Target, the ribosome-associated translation inhibitor RaiA from a Gemmatimonadota bacterium: MRVQITARHCNVPDELLTRTEQQIQKLIRYDPRVASAEVTYTEEKHTRKAEVVLHIDGAEPVVAHAEEREFRSALDKAIDRVTRMLKRERQQHRDHWAPPLPEDTSEAEPS
Starting binder, an 82-residue minibinder: SEREIYRRLRWYMVRYFRDPDNERYAEKIRYYLRQADDDDAENLLRLFRQVEESRGRDRERYEFYKRVLLRQFYNAYLYYQQ

Predicted structure:
Amino acid sequence: MRVQITARHCNVPDELLTRTEQQIQKLIRYDPRVASAEVTYTEEKHTRKAEVVLHIDGAEPVVAHAEEREFRSALDKAIDRVTRMLKRERQQHRDHWAPPLPEDTSEAEPS
Amino acid sequence: SEREIYRRLRWYMVRYFRDPDNERYAEKIRYYLRQADDDDAENLLRLFRQVEESRGRDRERYEFYKRVLLRQFYNAYLYYQQ
């Protein structure tokens, strides 16, 4: 699986690059349709952000974000989130490529 | 309950994309995502902020995050309705 790692306005140490690759490669165990991943690290003020985008054969991408004090924690949390989403999507309507947002809401505005 | 919060979120999500300049819809979406305070809602809130920030500024980014937000919201909505 191809993994692309991008750093925006921050430095990503080699240790984190290695962990990112290792953790992302494990995702194929949850869903073998995962074709590629893009991981973006951003530092803003006192928070460190990780975004994980998974490109899945035959499906729309899965995206998760996390913000933590450290990049490793943000990565780990974002990976946990995409893993849970992969498991949920396998259990739900997987045969429908692009389900529309249900738009027939003739109900009155909720109070 | 998560079920009720996501039902209300669905109502505002549908209408926001029909009339995104109506700040009331955006405020309600952000409010209910914070109220849910679950892992799905935290992630959806960040996706929604990406949609808001890119609208009218970066068409490709807007369309990408809109598709992702709507798909992931719908899956969360279904999960919490069961």

The binder's site on RaiA has three parts. One helix presents a basic face, with Lys77, Arg81, Arg84 and Arg88 around Met85. Beside it, strand residues Val63, Ala64 and His65 offer a mostly nonpolar surface with exposed backbone, flanked by the acidic Glu51 and Glu67. The third part is a long loop region, rich in proline and acid, running from Asp95 to Ser111. In the starting design, binder helix 1 lay along that loop region, helix 3 set acidic residues against the basic helix, and helix 4 placed Phe64 and Val68 near Val63. The structures and the effects described here are computed; they are likely, but no experiment has confirmed them. Each candidate was compared with the best design so far, called the reference.

The first candidate carried R10F and F73E, in helices 1 and 4. It ranked higher than the starting design and became the reference. Arg10 had lain against the target's Pro102 and Thr105; Phe10 met Pro100 and Thr105. Phe73 had covered Leu101, whereas Glu73 had no steady target contact. Elsewhere, binder Arg18 reached Pro102 and Arg71 reached Trp97, but Glu42 lost its salt bridge with Lys77 and Leu70 its contact with Leu101. With gains and losses on both sides, the contacts do not explain the improvement or divide it between the two mutations.

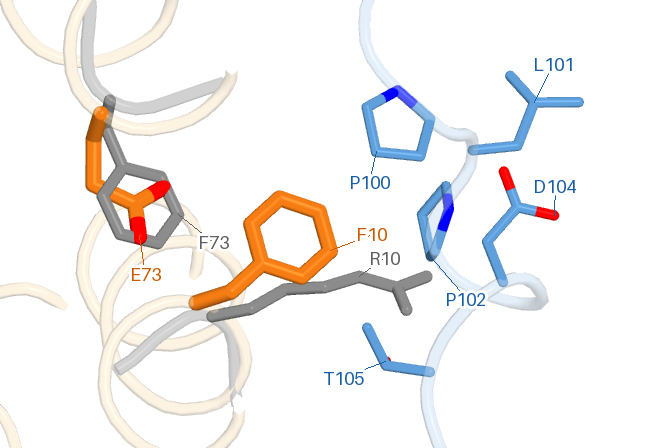
Close-up of R10F and F73E, with the old side chains in gray, the new ones in orange and target residues Pro100, Leu101, Pro102, Asp104 and Thr105 in blue. Dashes in these pictures mark polar contacts in a single prediction; a bond that most other predictions lack is treated as absent in the text.

The next candidate combined Y12R, E42F and F64L. Its modelled interface deteriorated, and the reference stayed. Tyr12 had hydrogen-bonded to Glu109 and rested on Pro110; Arg12 made only slight contact with Glu107. Phe42 gave up Glu42's salt bridge with Arg81 but gained contact with His65, Glu67 and Arg81. Leu64 kept Pro61 and lost Val63. The loss of a negative charge facing Arg81 may have contributed, though the whole pose shifted and the three changes cannot be separated.

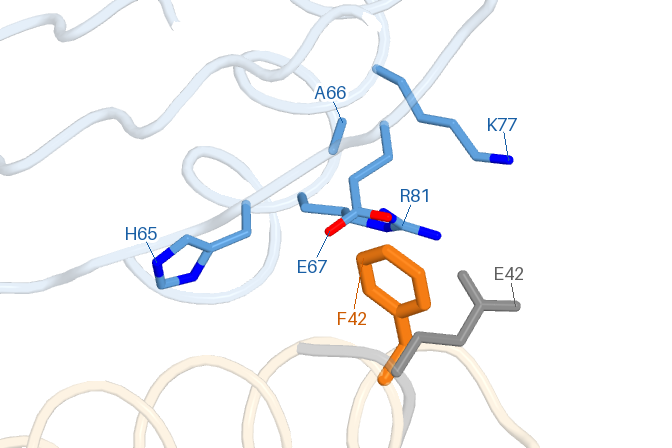
Close-up of E42F, with target residues His65, Ala66, Glu67, Lys77 and Arg81.

W11L and N43Q came next, and this candidate ranked worse than the reference, which was kept. In helix 1, Trp11 had hydrogen-bonded to the backbone of Ser106 and Ala108 while covering Ala108, Glu109 and Pro110. Leu11 only grazed Glu103 and Asp104. In helix 3, Asn43 had bonded to the backbone of Val63 and His65; Gln43 kept only the bond at His65, while touching His65, Arg81 and Met85. Leucine is smaller than tryptophan and cannot hydrogen-bond through its side chain, which probably accounts for part of the decline.

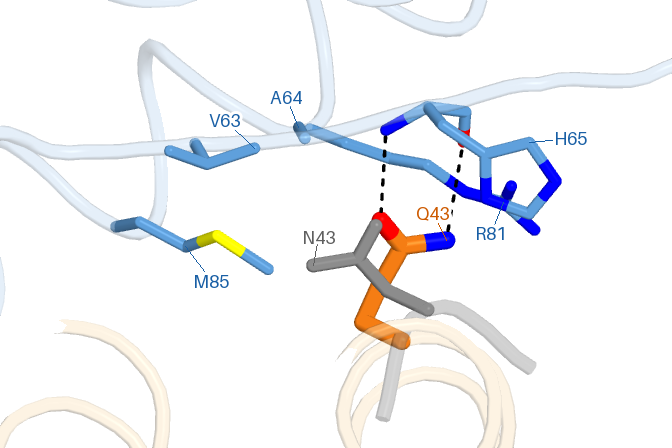
Close-up of N43Q, with target residues Val63, Ala64, His65, Arg81 and Met85.

A candidate with F10N and E42I was predicted to diminish binding, so the reference did not change. Phe10's contacts with Pro100 and Thr105 vanished, as Asn10 had no steady partner. Ile42 brushed Arg81 without the salt bridge that Glu42 had made. Isoleucine has no charge to offer an arginine, a likely part of the cost, but the loss at position 10 came with it.

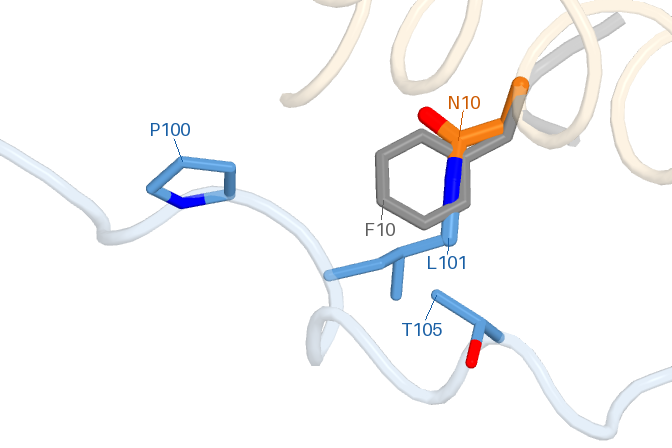
Close-up of F10N, with target residues Pro100, Leu101 and Thr105.

F10D was then paired with L78H near the end of helix 4. The candidate ranked far worse, and the reference was retained. In the reference, Phe10 touched Pro100 and Thr105, and Leu78 lay against Gln92. The model could not place the variant reliably, so no new contacts can be described. An aspartate beside this acid-rich loop may have been repelled, although L78H could also have contributed.

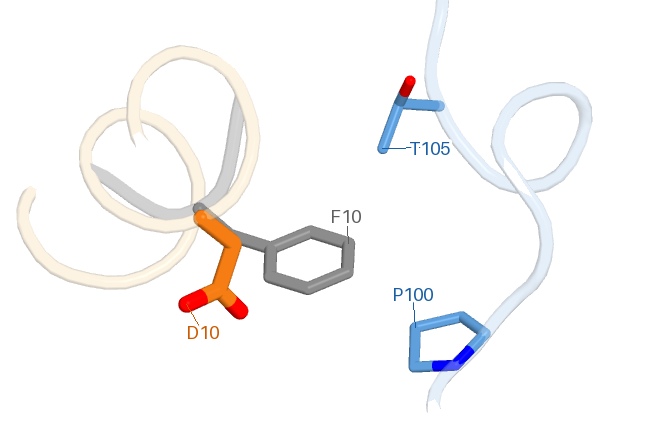
Close-up of F10D, laid onto the earlier design's pose, with target residues Pro100 and Thr105.

L47M and N75W formed the following candidate. It too was predicted to diminish binding greatly, leaving the reference in place. Leu47 had covered Val63 and His65 from helix 3. Asn75, in helix 4, had hydrogen-bonded to Glu89, with its own backbone bonding to Gln92. Again the model gave no dependable placement. Tryptophan is much bulkier than asparagine and may not have fitted, but the pair leaves the cause open.

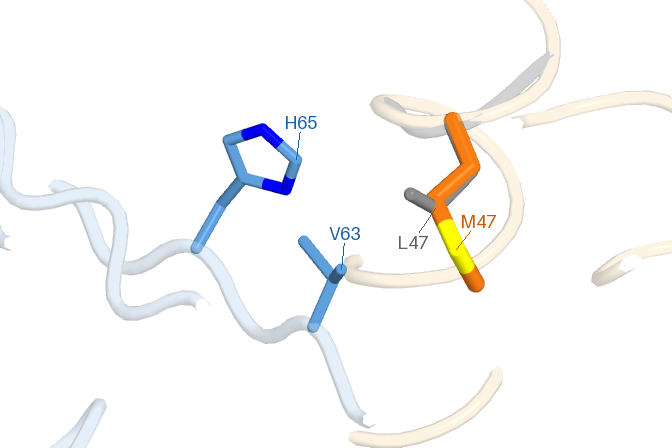
Close-up of L47M, laid onto the earlier design's pose, with target residues Val63 and His65.

With V14L and R15H, both in helix 1, the candidate ranked about level with the reference and was not carried forward. Val14 had touched Pro102; Leu14 touched Thr105 instead. Arg15 had bonded to Thr105 and the backbone of Ser106 and formed a salt bridge with Glu107, whereas His15 made only faint contact with Thr105. At the same time, binder Arg61 no longer sat near the target's Arg8. Relief of that like-charge pairing may have offset the lost bonds.

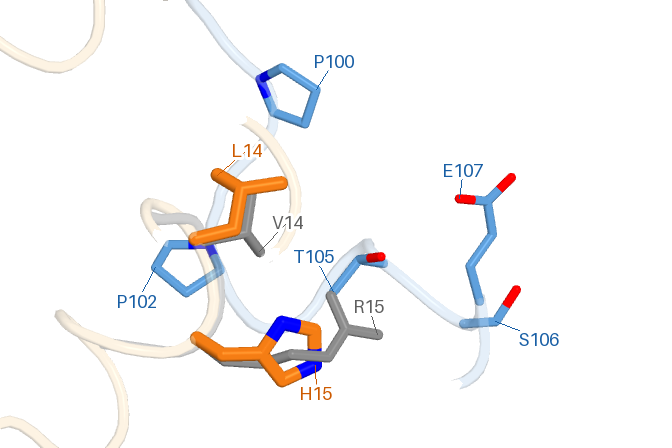
Close-up of V14L and R15H, with target residues Pro100, Pro102, Thr105, Ser106 and Glu107.

Y12W and V68I also left the predicted ranking essentially unchanged, and the reference stood. Trp12 still covered Glu109 but lost Tyr12's hydrogen bond to it and the contact with Pro110. Ile68 kept Val68's contact with Val63 and added Pro61. Binder Arg7 gained a salt bridge with Asp104, while Arg15 lost its bond to Thr105. The larger nonpolar side chain at position 68 may have helped balance the polar losses.

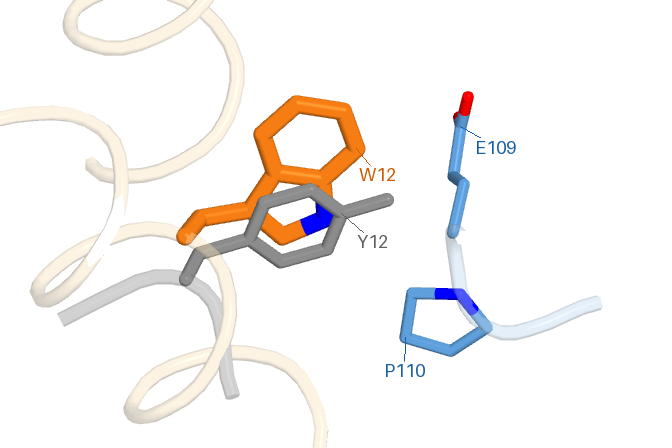
Close-up of Y12W, with target residues Glu109 and Pro110.

F10R, which restored the original arginine, was tested with N43I. The modelled interface improved, and this candidate became the reference. Arg10 lay against Pro102 instead of Pro100 and Thr105. Ile43 gave up both backbone hydrogen bonds but touched Ala64, Arg81 and Met85. Binder Arg46 formed a salt bridge with Glu51 while losing its contact with Glu67. That new pairing of opposite charges is one plausible contributor; the separate effects of the two mutations remain unknown.

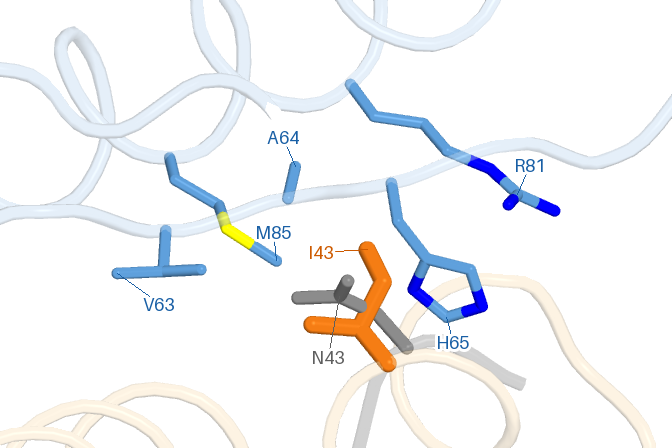
Close-up of N43I, with target residues Val63, Ala64, His65, Arg81 and Met85.

From this new reference, a candidate took E27D, I43N and R46Y. It ranked higher still and replaced the reference. Position 27, in helix 2, had no steady target contact before or after. Asn43 recovered the hydrogen bonds to the backbone of Val63 and His65 and kept Ala64, though not Arg81 or Met85. Arg46 had paired with Glu51 but sat close to the target's Lys49; Tyr46 hydrogen-bonded to Glu51 and lay against Glu51 and His65. Salt bridges also appeared from binder Arg18 to Glu103 and from binder Arg49 to Glu67. Removing a positive charge near Lys49 while keeping a polar link to Glu51 may have helped, but the credit is shared.

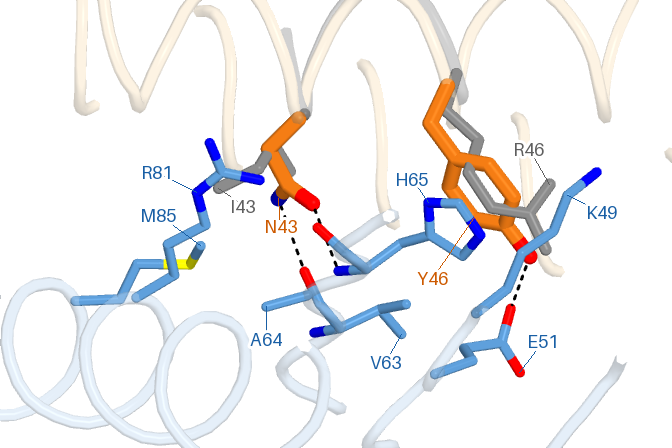
Close-up of I43N and R46Y, with target residues Lys49, Glu51, Val63, Ala64, His65, Arg81 and Met85.

D39A, N43L and L78Y were introduced together. The candidate ranked far worse, and the reference held. Asp39 had touched Arg81 and formed a salt bridge with it; Ala39 only skimmed Arg84. Leu43 met Met85 but lost Asn43's two backbone bonds. Position 78 made only marginal contact with Gln92 in either form. The missing negative charge at position 39 is a reasonable suspect, alongside the lost bonds at 43.

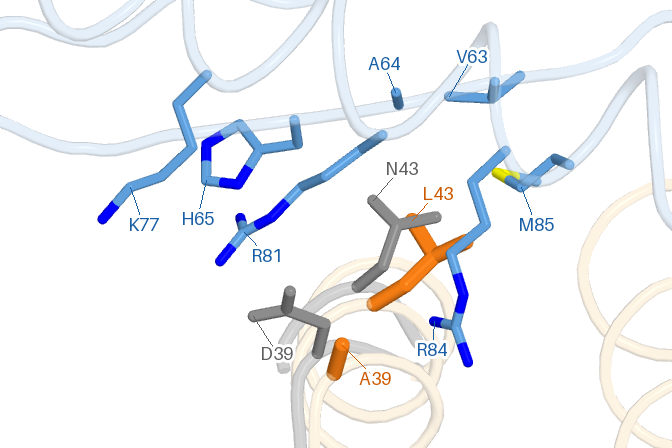
Close-up of N43L and D39A, with target residues Val63, Ala64, His65, Lys77, Arg81, Arg84 and Met85.

R15M and R67A removed two arginines. The candidate ranked about the same as the reference, which was kept. Arg15's hydrogen bond to Thr105 and Arg67's salt bridge with Glu60 each gave way to a faint touch on the same residue. The salt bridge between Arg18 and Glu103 was lost too. The contacts alone would suggest a decline, and they do not explain why the ranking held.

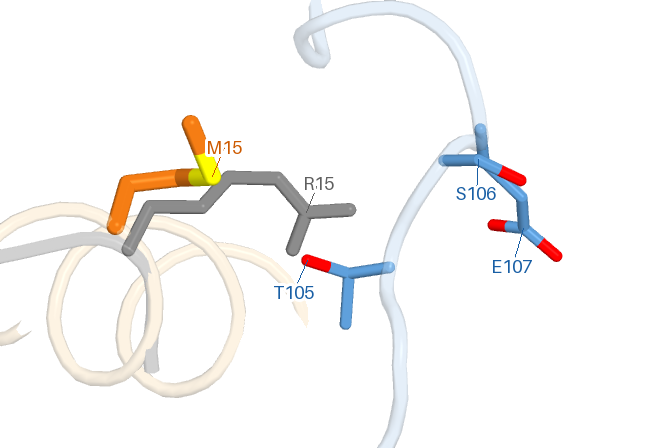
Close-up of R15M, with target residues Thr105, Ser106 and Glu107.

Another candidate joined R15N to Q72N. Its modelled interface deteriorated, so the reference was unchanged. Asn15 lost the bond to Thr105. In helix 4, Gln72 had bonded to the backbone of Val63 and covered Met85; Asn72 did little more than touch either. Asparagine is shorter than glutamine, which may explain the weaker reach at position 72, but R15N may also have counted.

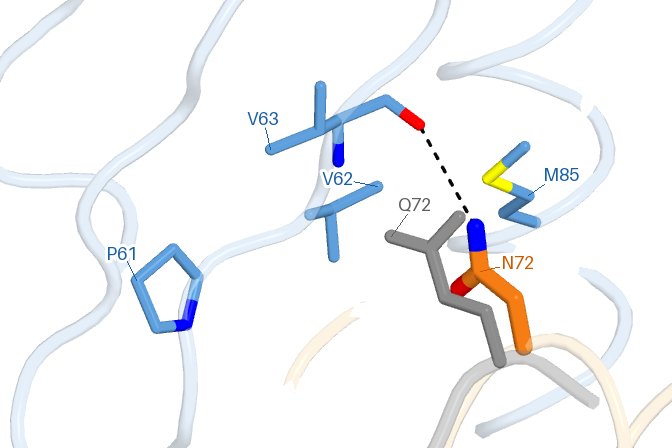
Close-up of Q72N, with target residues Pro61, Val62, Val63 and Met85.

D40G was paired with L78V, and the candidate ranked worse; the reference remained. Asp40 had formed salt bridges with Arg84 and Arg88, while Gly40 had no steady contact. Residue 78 was again marginal, both as leucine and as valine. Losing a charge that faced two arginines is the likelier explanation, though not an isolated one.

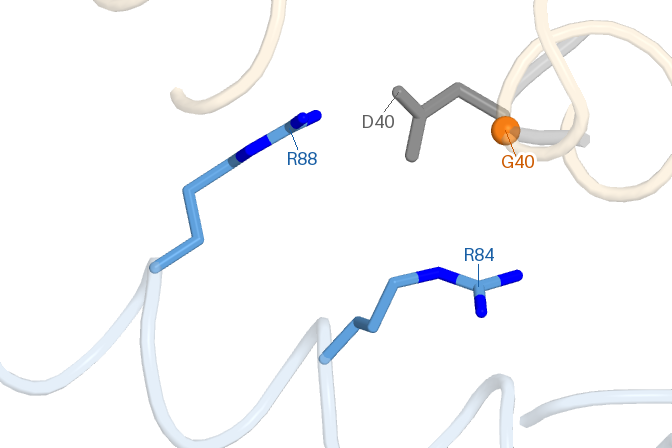
Close-up of D40G, with target residues Arg84 and Arg88.

R24Y and D39E produced no clear change in predicted ranking, and the reference was kept. Arg24, in helix 2, had paired with Glu109; Tyr24 hydrogen-bonded to Glu109 and lay against it. Glu39 preserved the salt bridge with Arg81. The similar ranking may reflect the negative charge retained at position 39 and the polar contact retained at 24.

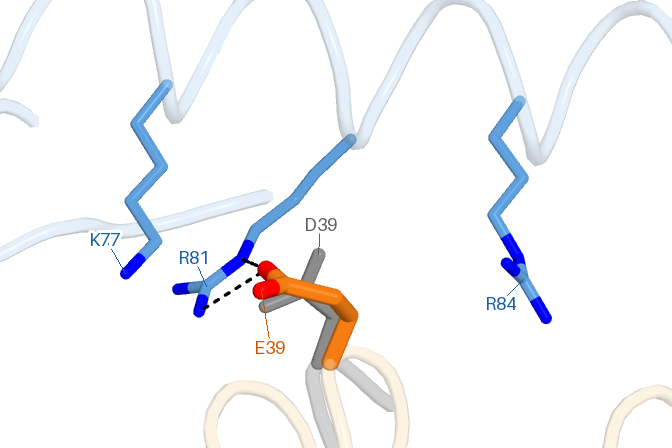
Close-up of D39E, with target residues Lys77, Arg81 and Arg84.

F64Y and L70Y, both in helix 4, were tried together. This candidate was predicted to diminish binding and did not displace the reference. Tyr64 kept Pro61 but lost Val63. Tyr70 exchanged Leu70's contact with Leu101 for Ala98, Pro99 and Pro100, and hydrogen-bonded to the backbone of both prolines. Those gains did not bring a better ranking. The added polar group at position 64 may have suited nonpolar Val63 poorly, but the effect of L70Y cannot be ruled out.

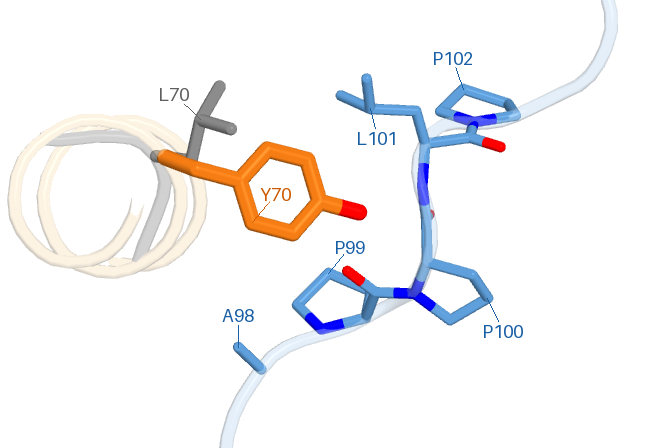
Close-up of L70Y, with target residues Ala98, Pro99, Pro100, Leu101 and Pro102.

The best design overall was therefore the one that gained E27D, I43N and R46Y. Since positions 10 and 43 had returned to their original residues, it differs from the starting design only by E27D, R46Y and F73E, and it ranked far better.
Best design: SEREIYRRLRWYMVRYFRDPDNERYADKIRYYLRQADDDDAENLLYLFRQVEESRGRDRERYEFYKRVLLRQEYNAYLYYQQ

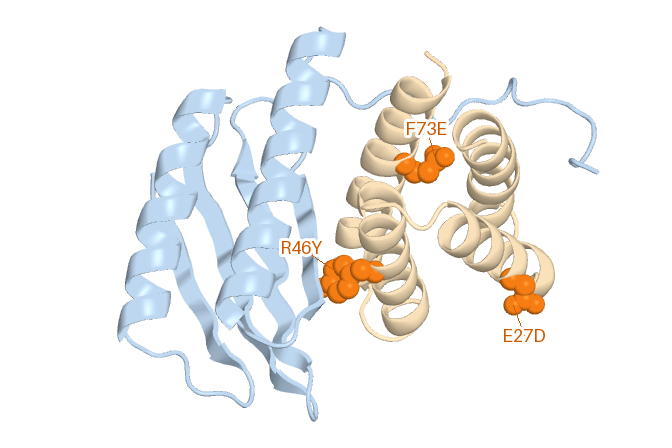
The whole complex, with the target in pale blue, the binder in pale orange and the side chains that differ from the start as orange spheres.

For this target, the predictions favor acidic side chains on helix 3 facing the basic helix: aspartate or glutamate at 39, aspartate at 40 and glutamate at 42. Every candidate that removed one of these charges ranked worse, though always with other mutations present. Against the strands, they favor asparagine at 43, which can bond to the backbone, and tyrosine at 46, near both Glu51 and Lys49. Isoleucine at 43 also appeared in an improved candidate, so asparagine is not a strict requirement. Leucine at 47, phenylalanine at 64 and valine or isoleucine at 68 suit the nonpolar surface around Val63, while glutamine at 72 reaches its backbone and Met85.

Along the proline-rich, acidic loop region, tryptophan at 11 and tyrosine or tryptophan at 12 look suitable. Position 10 accepted arginine or phenylalanine, while asparagine and aspartate appeared only in candidates that ranked lower. Position 15 seems more tolerant, since histidine and methionine were roughly neutral in their pairings. The main things to avoid are uncharged replacements opposite the target's arginines, new acid beside its acidic loop, and polar or smaller replacements for Phe64. Because the mutations were tested in combination, these remain preferences to test one at a time.